Target, a plastocyanin/azurin family copper-binding protein from Pseudomonadota (possibly a single domain of it): MLNKSITIFIAFLLSLSASANEMANVSIKKFEFIPKEITVKKGTKIRWTNNEKRQYHNVWFEEQGVPEPDYFFPEEYFEMEFNEVGTFPYRCGPHPKMTGVVIVTD

Starting binder, a nanobody (VHH) of 118 residues: EVQLQESGGGLVQAGGSLRLSCAASGSASSIKYMGWYRQAPGKQREVVAVINTDGNAAYVDSVKGRFTISRDNAKNTVYLQMNSLKPEDTAVYYCNVRLGRSASDREWGKGTLVTVSS

Modelled complex:
Amino acid sequence: MLNKSITIFIAFLLSLSASANEMANVSIKKFEFIPKEITVKKGTKIRWTNNEKRQYHNVWFEEQGVPEPDYFFPEEYFEMEFNEVGTFPYRCGPHPKMTGVVIVTD
Amino acid sequence: EVQLQESGGGLVQAGGSLRLSCAASGSASSIKYMGWYRQAPGKQREVVAVINTDGNAAYVDSVKGRFTISRDNAKNTVYLQMNSLKPEDTAVYYCNVRLGRSASDREWGKGTLVTVSS
């Protein structure tokens, strides 16, 4: 009788610990951003990791009016912190069909 | 801090060859990527070729089959062998190195001019 109550409480606490939102990750492979759409809380840092074997990419928030950034190569990452609520579409500069979106919530 | 010294630029006739070198010195413990970018007058700087510590290389399409990148890990030196040069290859060539996994952790050389005459 005692074991059921303890197990439920521990599982609930472990689930809360696993949901920390200080860093989020997007993987790049096969000319895709994975996940294509990511939702994060304001203040989250997102890391894009290039998991291709031989292809360079970038993360360009073109609709924000910023210049195309430099590339990152296989095994490298690019990071950005998101401090404004909103919806931020992006793409790879050299690969216009490679698109993604960051959704920032309170 | 890492310092980059480029050499091998110059004037060459179309169809000719040049070999660029870039030696990295300073306090870098490991350089993951070494590479070459170029910038022609009035154009954006573009990647030409990059190579990792295992010798895996990538090239922009316009130089494939004509240019070969290589590196000597013991000397922290990257080379660009440029064959079958065309006037459109005329540019300042910049050495670039990546000091870690973050793409922002990088250094640039001062550049070396390559002029290809017709």
């Amino acid at each position: 009788m005692l074991n059921k109550s303890i197990t439920i409480f521990i599982a609930f606490l472990l689930s809360l610990s696993a949901s920390a939102n200080e860093m989020a990750n997007v993987s790049i492979k096969k000319f895709e951003f994975i996940p294509k759409e990511i939702t994060v809380k304001k203040g989250t840092k997102i890391r894009w990791t290039n998991n291709e074997k031989r292809q360079y990419h970038n993360v360009w928030f073109e609709e924000q009016g910023v210049p195309e950034p430099d590339y990152f190569f296989p095994e490298e990452y690019f990071e950005m912190e998101f401090n404004e609520v909103g919806t931020f579409p992006y793409r790879c500069g050299p690969h216009p069909k490679m698109t993604g979106v960051v959704i920032v919530t309170d | 801090e890492v310092q980059l010294q480029e050499s091998g630029g110059g004037l060459v006739q179309a169809g000719g060859s040049l070999r660029l070198s870039c030696a990295a010195s300073g306090s870098a413990s490991s350089i993951k990527y070494m590479g070459w970018y170029r910038q022609a007058p009035g154009k954006q700087r573009e990647v030409v070729a990059v190579i990792n510590t295992d010798g895996n290389a990538a090239y922009v399409d316009s130089v494939k089959g004509r240019f070969t990148i290589s590196r000597d890990n013991a000397k922290n030196t990257v080379y660009l062998q440029m064959n079958s040069l065309k006037p459109e290859d005329t540019a300042v060539y910049y050495c670039n190195v990546r000091l870690g996994r973050s793409a922002s952790d990088r250094e640039w050389g001062k550049g070396t001019l390559v002029t290809v005459s017709s």

The target site combines loop residues (Arg54, Gln55, Tyr56, Glu68 and Asp70 through Pro74) with strand residues (Thr49, Glu75, Glu76, Tyr77 and Glu79), so that aromatic rings are interspersed with acidic groups. The nanobody meets it with all three CDRs and part of its framework. Numbering is sequential along each chain rather than by an antibody scheme, and all mutations are in the binder. Structures and outcomes alike are computed, not measured, with binding predicted from a model's score for the interface.

## Variant 1: position 58

The CDR2 mutation p.Ala58Ile gives a large predicted gain over the starting design. Alanine only grazes target Arg54, whereas isoleucine lies against target Arg54, Tyr56 and Pro74. The larger nonpolar side chain probably fills space that a methyl group leaves open, outweighing the loss of packing between binder Tyr33 and target Pro74. This variant becomes the current lead.

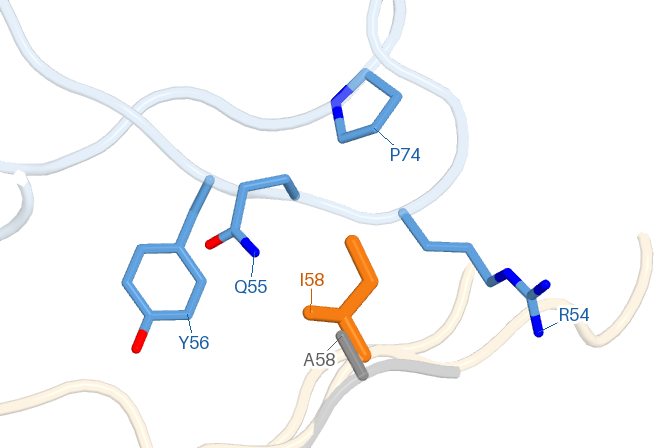
The p.Ala58Ile mutation with target Arg54, Gln55, Tyr56 and Pro74, showing the old side chain in gray, the new one in orange and target residues in blue. Each close-up shows one of several predicted models, with close polar atoms joined by dashes; the text counts only contacts that most of the models share.

## Variant 2: positions 33, 98, 102 and 103

Combining p.Tyr33Ser in CDR1 with p.Arg98Lys, p.Ser102Tyr and p.Ala103Asp in CDR3 is predicted to be severely damaging. No reliable binding geometry emerges. In the current lead, binder Tyr33 and Arg98 both rest against target Phe73 and Glu76, and Arg98 forms salt bridges to target Asp70 and Glu76. Disturbing both, while placing an aspartate beside target Phe72, may be too much, but the effects cannot be separated.

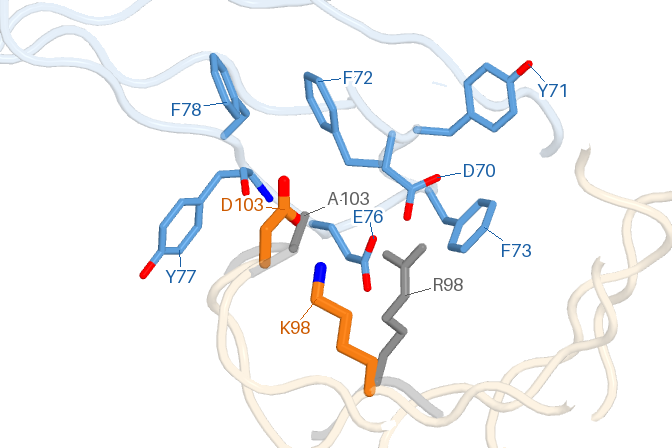
The p.Arg98Lys and p.Ala103Asp mutations, laid onto the earlier pose, with target Asp70 to Phe73 and Glu76 to Phe78.

## Variant 3: position 106

With p.Arg106Tyr in CDR3, predicted affinity is lower. Arginine forms a salt bridge with target Asp70, while tyrosine finds no stable partner. Binder framework residue Tyr37 also loses its hold on target Asp70 and Phe73. A plausible cost is that the aspartate gives up these partners and receives nothing in exchange.

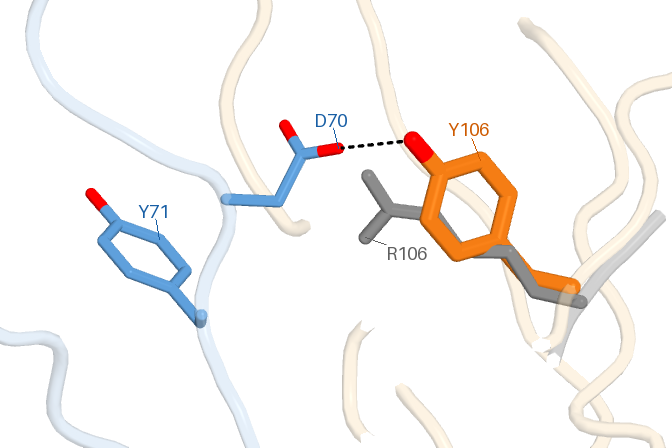
The p.Arg106Tyr mutation with target Asp70 and Tyr71.

## Variant 4: position 102

The CDR3 mutation p.Ser102Gly is inferior by the score. Serine sits against target Tyr77, which glycine hardly reaches, and binder Tyr37 loses contact with target Phe73. A new salt bridge from binder Lys32 to target Glu75 does not compensate. Removing the side chain may both uncover the tyrosine ring and loosen the loop.

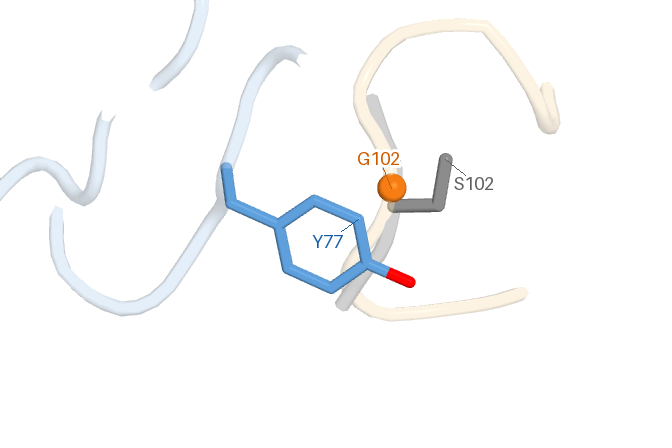
The p.Ser102Gly mutation with target Tyr77.

## Variant 5: positions 33, 100, 102 and 106

Together, p.Tyr33Arg in CDR1 and p.Gly100Leu, p.Ser102Glu and p.Arg106Ile in CDR3 produce a large predicted loss. Binder Arg33 preserves the tyrosine's contacts and adds a salt bridge to target Glu76, while Leu100 makes no lasting contact. However, binder Glu102 brings a negative charge close to target Glu79, and target Asp70 loses its salt bridges to binder positions 98 and 106. Poorer charge matching is a likely contributor, although no mutation is isolated.

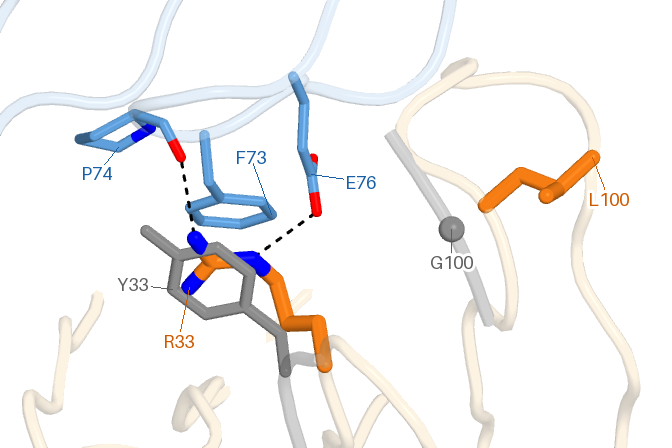
The p.Tyr33Arg and p.Gly100Leu mutations with target Phe73, Pro74 and Glu76.

## Variant 6: position 33

On its own, p.Tyr33Val in CDR1 is far inferior by the score. Tyrosine spans target Phe73 and Glu76 and hydrogen-bonds to the backbone of target Pro74. Valine keeps only the Phe73 contact, the binder shifts, and its framework residues Tyr37 and Val47 lose packing. Hydrophobicity alone seems insufficient here without the tyrosine's reach and polar tip.

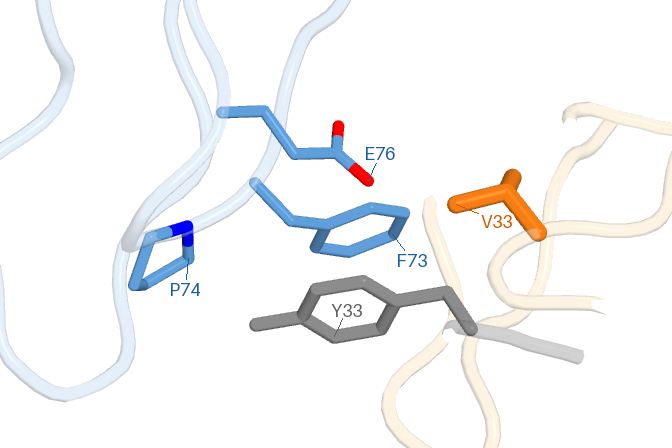
The p.Tyr33Val mutation with target Phe73, Pro74 and Glu76.

## Variant 7: position 100

The CDR3 mutation p.Gly100Ser is predicted to be advantageous. Both residues merely brush target Glu76, so the contacts do not explain the gain. Serine might restrict the loop's flexibility, but this is conjecture. The variant becomes the current lead, carrying Ile58 and Ser100.

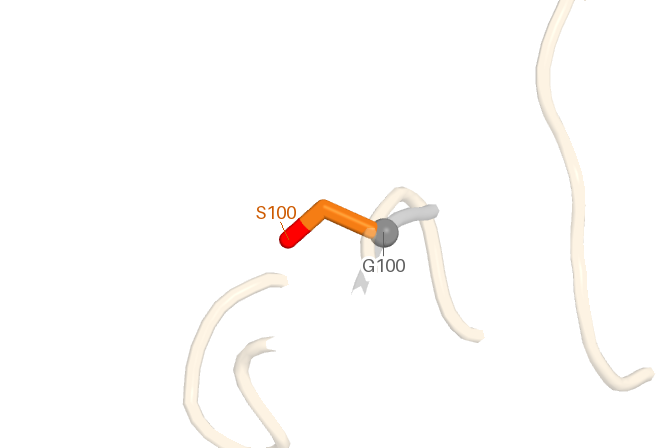
The p.Gly100Ser mutation, with no target residue near enough to be drawn.

## Variant 8: position 33

Introducing p.Tyr33Pro into CDR1 makes predicted affinity much lower. Proline retains none of the tyrosine's contacts with target Phe73, Pro74 and Glu76. Binder Tyr37 also releases target Asp70, and new contacts from binder Ile58, Val60 and Arg106 do not make up the difference. As with valine, a short side chain apparently cannot span this patch.

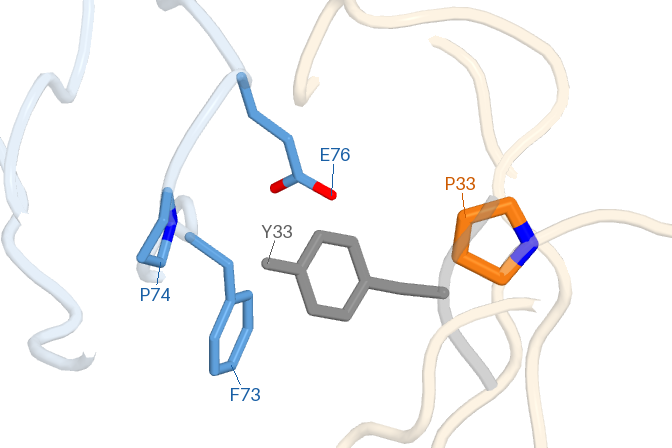
The p.Tyr33Pro mutation with target Phe73, Pro74 and Glu76.

## Variant 9: positions 58, 98, 100 and 102

The set of p.Ile58Thr in CDR2 and p.Arg98Leu, p.Ser100Phe and p.Ser102Thr in CDR3 results in a large predicted loss. The binder cannot be placed with confidence. Leucine cannot reproduce the ionic bonds of binder Arg98 to target Asp70 and Glu76, and threonine offers less nonpolar surface than isoleucine to target Tyr56 and Pro74. Either could matter, as could the accompanying mutations.

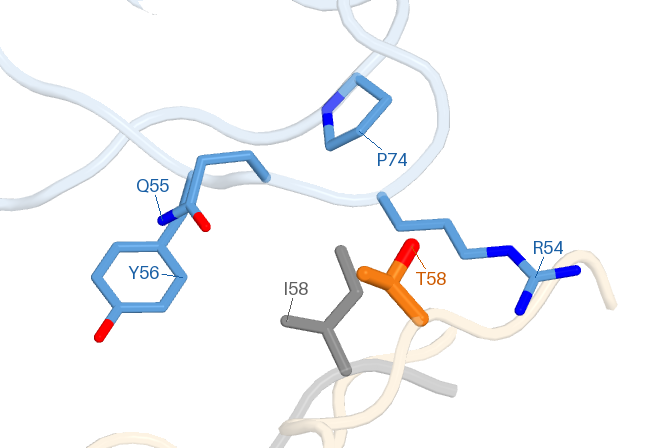
The p.Ile58Thr mutation with target Arg54, Gln55, Tyr56 and Pro74.

## Variant 10: positions 33, 98, 103 and 106

A variant carrying p.Tyr33Glu in CDR1 with p.Arg98Glu, p.Ala103Val and p.Arg106Tyr in CDR3 is far inferior by the score. Its position on the target is too uncertain for contacts to be assigned. In the current lead's geometry, the new glutamates would face target Glu76 and Asp70, and the arginines that pair with Asp70 would be gone. Charge repulsion is therefore a reasonable, though untested, explanation.

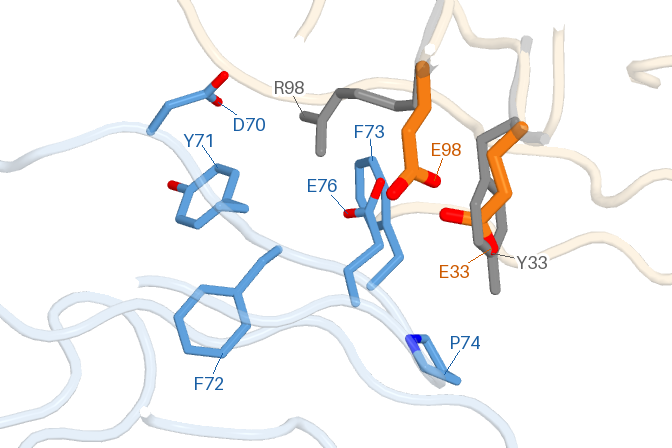
The p.Arg98Glu and p.Tyr33Glu mutations, laid onto the earlier pose, with target Asp70 to Pro74 and Glu76.

## Variant 11: position 106

The CDR3 mutation p.Arg106Thr is predicted to be tolerated, with essentially no change. Threonine does not engage the target, and binder Tyr37 and Arg98 also lose their bonds to target Asp70. Binder framework residue Arg45, however, now forms a salt bridge with that aspartate. This replacement, absent with p.Arg106Tyr, suggests that Asp70 benefits from a positive partner that need not come from position 106. The current lead keeps its arginine.

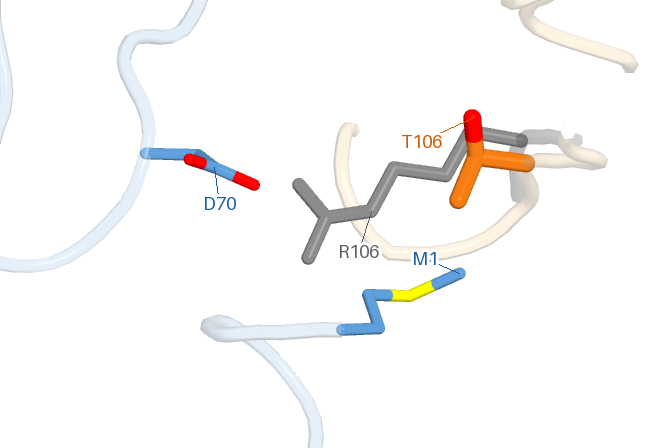
The p.Arg106Thr mutation with target Met1 and Asp70.

## Variant 12: positions 32, 57, 102 and 106

Combining p.Lys32Arg in CDR1, p.Ala57Pro in CDR2, and p.Ser102Leu and p.Arg106Lys in CDR3 yields a predicted gain. Binder Arg32 forms a salt bridge to target Glu75, where lysine had no steady partner. Binder Leu102 extends its packing from target Tyr77 to Glu79, and Lys106 maintains the ionic bond to target Asp70. Binder Pro57 gives up a marginal contact with target Arg54. No mutation can be credited individually, and all four pass into the current lead.

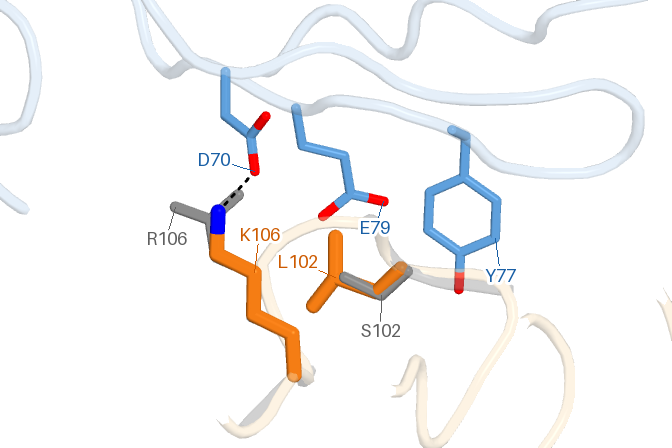
The p.Ser102Leu and p.Arg106Lys mutations with target Asp70, Tyr77 and Glu79.

## Variant 13: position 50

Predicted affinity is about the same with p.Val50Met in CDR2. Both side chains lie against target Phe73, and the longer methionine reaches no further partner. Either nonpolar residue appears adequate, and valine stays.

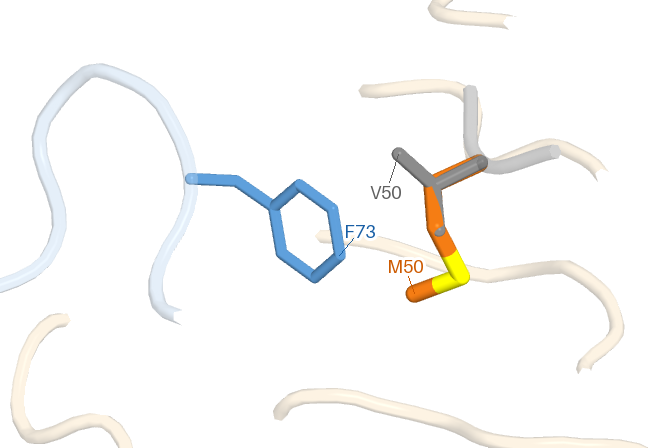
The p.Val50Met mutation with target Phe73.

## Variant 14: position 102

The CDR3 mutation p.Leu102Ala is neutral by the score and is not adopted. Alanine loses the contact with target Glu79 but still meets target Tyr77. Taken with the glycine result, this suggests that a small side chain suffices and that leucine's extra reach adds little.

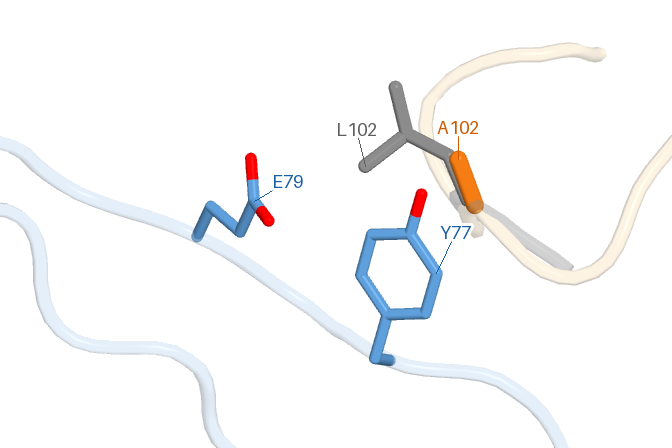
The p.Leu102Ala mutation with target Tyr77 and Glu79.

## Variant 15: position 101

In CDR3, p.Arg101Ala is predicted to be tolerated, with no clear gain or loss. The arginine's hydrogen bond to the backbone of target Glu75 disappears, as do the binder Arg32 salt bridge and Tyr37 packing on target Phe73. Alanine preserves both the main-chain hydrogen bond and the packing with target Tyr77, which may be what this position chiefly supplies. Arginine is retained.

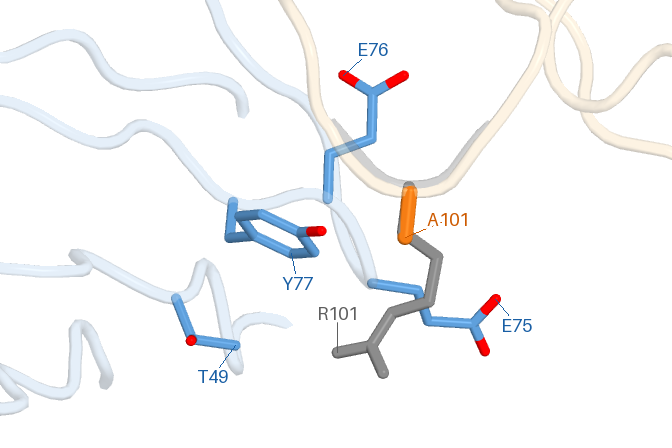
The p.Arg101Ala mutation with target Thr49, Glu75, Glu76 and Tyr77.

## Variant 16: position 101

With p.Arg101Asn at the same CDR3 position, predicted affinity is essentially unchanged. Asparagine likewise keeps the interactions with target Tyr77, while binder positions 101 and 32 both release target Glu75. The bonds to that glutamate thus appear dispensable. The current lead stands.

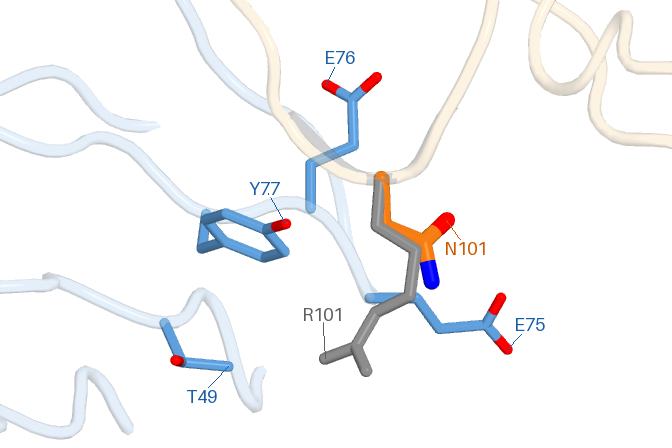
The p.Arg101Asn mutation with target Thr49, Glu75, Glu76 and Tyr77.

## Variant 17: positions 33, 58, 59 and 98

The combination of p.Tyr33Pro in CDR1, p.Ile58Glu and p.Tyr59Ser in CDR2, and p.Arg98Lys in CDR3 is predicted to be damaging. Binder Pro33 again lacks a stable contact. Binder Lys98 keeps the salt bridge to target Glu76 but not arginine's links to target Asp70, Tyr71 and Phe73. Binder Glu58 trades target Arg54 and Pro74 for Gln55 and Phe73, while Ser59 remains peripheral. New contacts from binder Val60 and Asp61 to target Tyr56 may partly offset these losses, but individual contributions are unresolved.

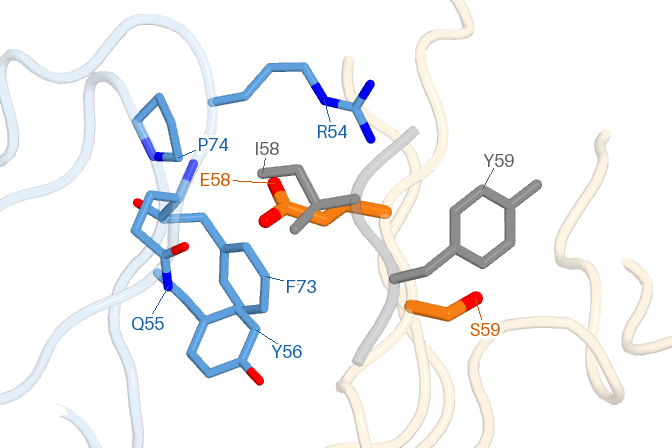
The p.Ile58Glu and p.Tyr59Ser mutations with target Arg54, Gln55, Tyr56, Phe73 and Pro74.

## Variant 18: position 103

The CDR3 mutation p.Ala103Thr gives a predicted loss. Alanine lies against target Phe72 and Glu76 and pairs its backbone with target Tyr77. Threonine loses the Glu76 contact but keeps the others, adding a hydrogen bond to the target Tyr71 backbone and packing with target Tyr77 and Phe78. The contacts do not readily explain the result, though a branched, polar side chain may fit poorly among these rings.

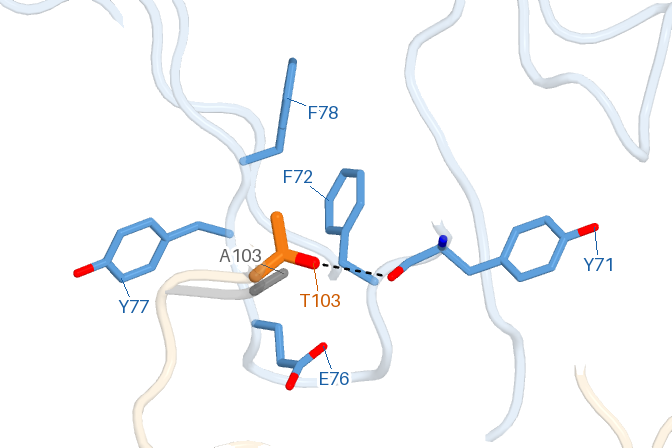
The p.Ala103Thr mutation with target Tyr71, Phe72, Glu76, Tyr77 and Phe78.

## Variant 19: position 101

The CDR3 mutation p.Arg101Lys is equivalent to the current lead by the score and is not adopted. Lysine drops the hydrogen bond to the target Glu75 backbone and maintains the main-chain pairing and packing with target Tyr77. As with alanine and asparagine, side-chain identity seems to matter little while that pairing holds.

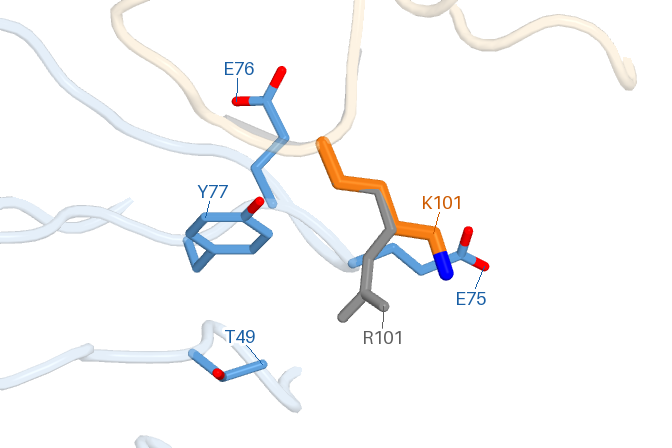
The p.Arg101Lys mutation with target Thr49, Glu75, Glu76 and Tyr77.

## The resulting design

The best design overall is variant 12, which carries p.Lys32Arg, p.Ala57Pro, p.Ala58Ile, p.Gly100Ser, p.Ser102Leu and p.Arg106Lys. Its predicted affinity is much higher than that of the starting design, and its interface is modelled with confidence.

Final sequence: EVQLQESGGGLVQAGGSLRLSCAASGSASSIRYMGWYRQAPGKQREVVAVINTDGNPIYVDSVKGRFTISRDNAKNTVYLQMNSLKPEDTAVYYCNVRLSRLASDKEWGKGTLVTVSS

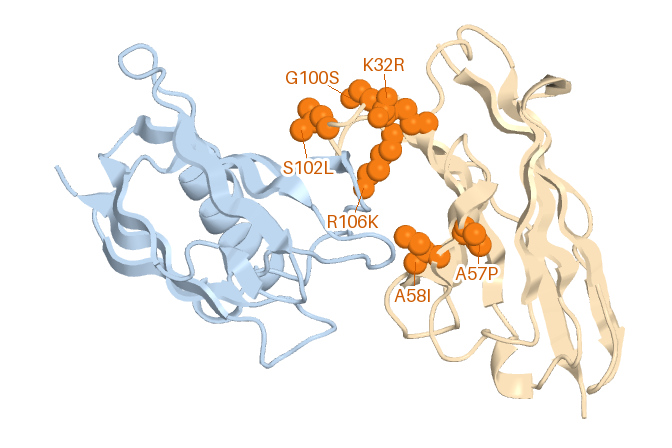
The final complex, with the target in pale blue, the binder in pale orange and side chains that differ from the start as orange spheres.

## What the predictions favor

The predictions favor nonpolar coverage of the target's loop surface. Binder Ile58 supplies this against target Arg54, Tyr56 and Pro74, and gives the largest gain from a single mutation. Binder Tyr33 spans target Phe73 to Glu76 and hydrogen-bonds to the Pro74 backbone, a role that valine and proline fail to fill. Binder Tyr37, Val47 and Val50 complete the packing around target Phe73, with methionine also tolerated at position 50.

The target's acidic residues appear to favor positive partners. Binder Arg98 bridges target Asp70 and Glu76, and every variant replacing it is inferior by the score, although it is never changed alone. Lysine or arginine at binder position 106 pairs with Asp70, and threonine is tolerated in a model where binder Arg45 takes over.

Along target Tyr77, the predictions favor preserving the main-chain hydrogen bonds from binder positions 101 and 103. Position 101 accepts varied side chains, position 102 does equally well with alanine or leucine, and position 103 prefers alanine to threonine. Serine is favored over glycine at position 100, for reasons the contacts leave open.

The changes to avoid are short side chains at binder position 33, glycine at 102, threonine at 103 and tyrosine at 106. Acidic residues facing target Asp70, Glu76 or Glu79 also look unfavorable, though that evidence comes only from combined mutations.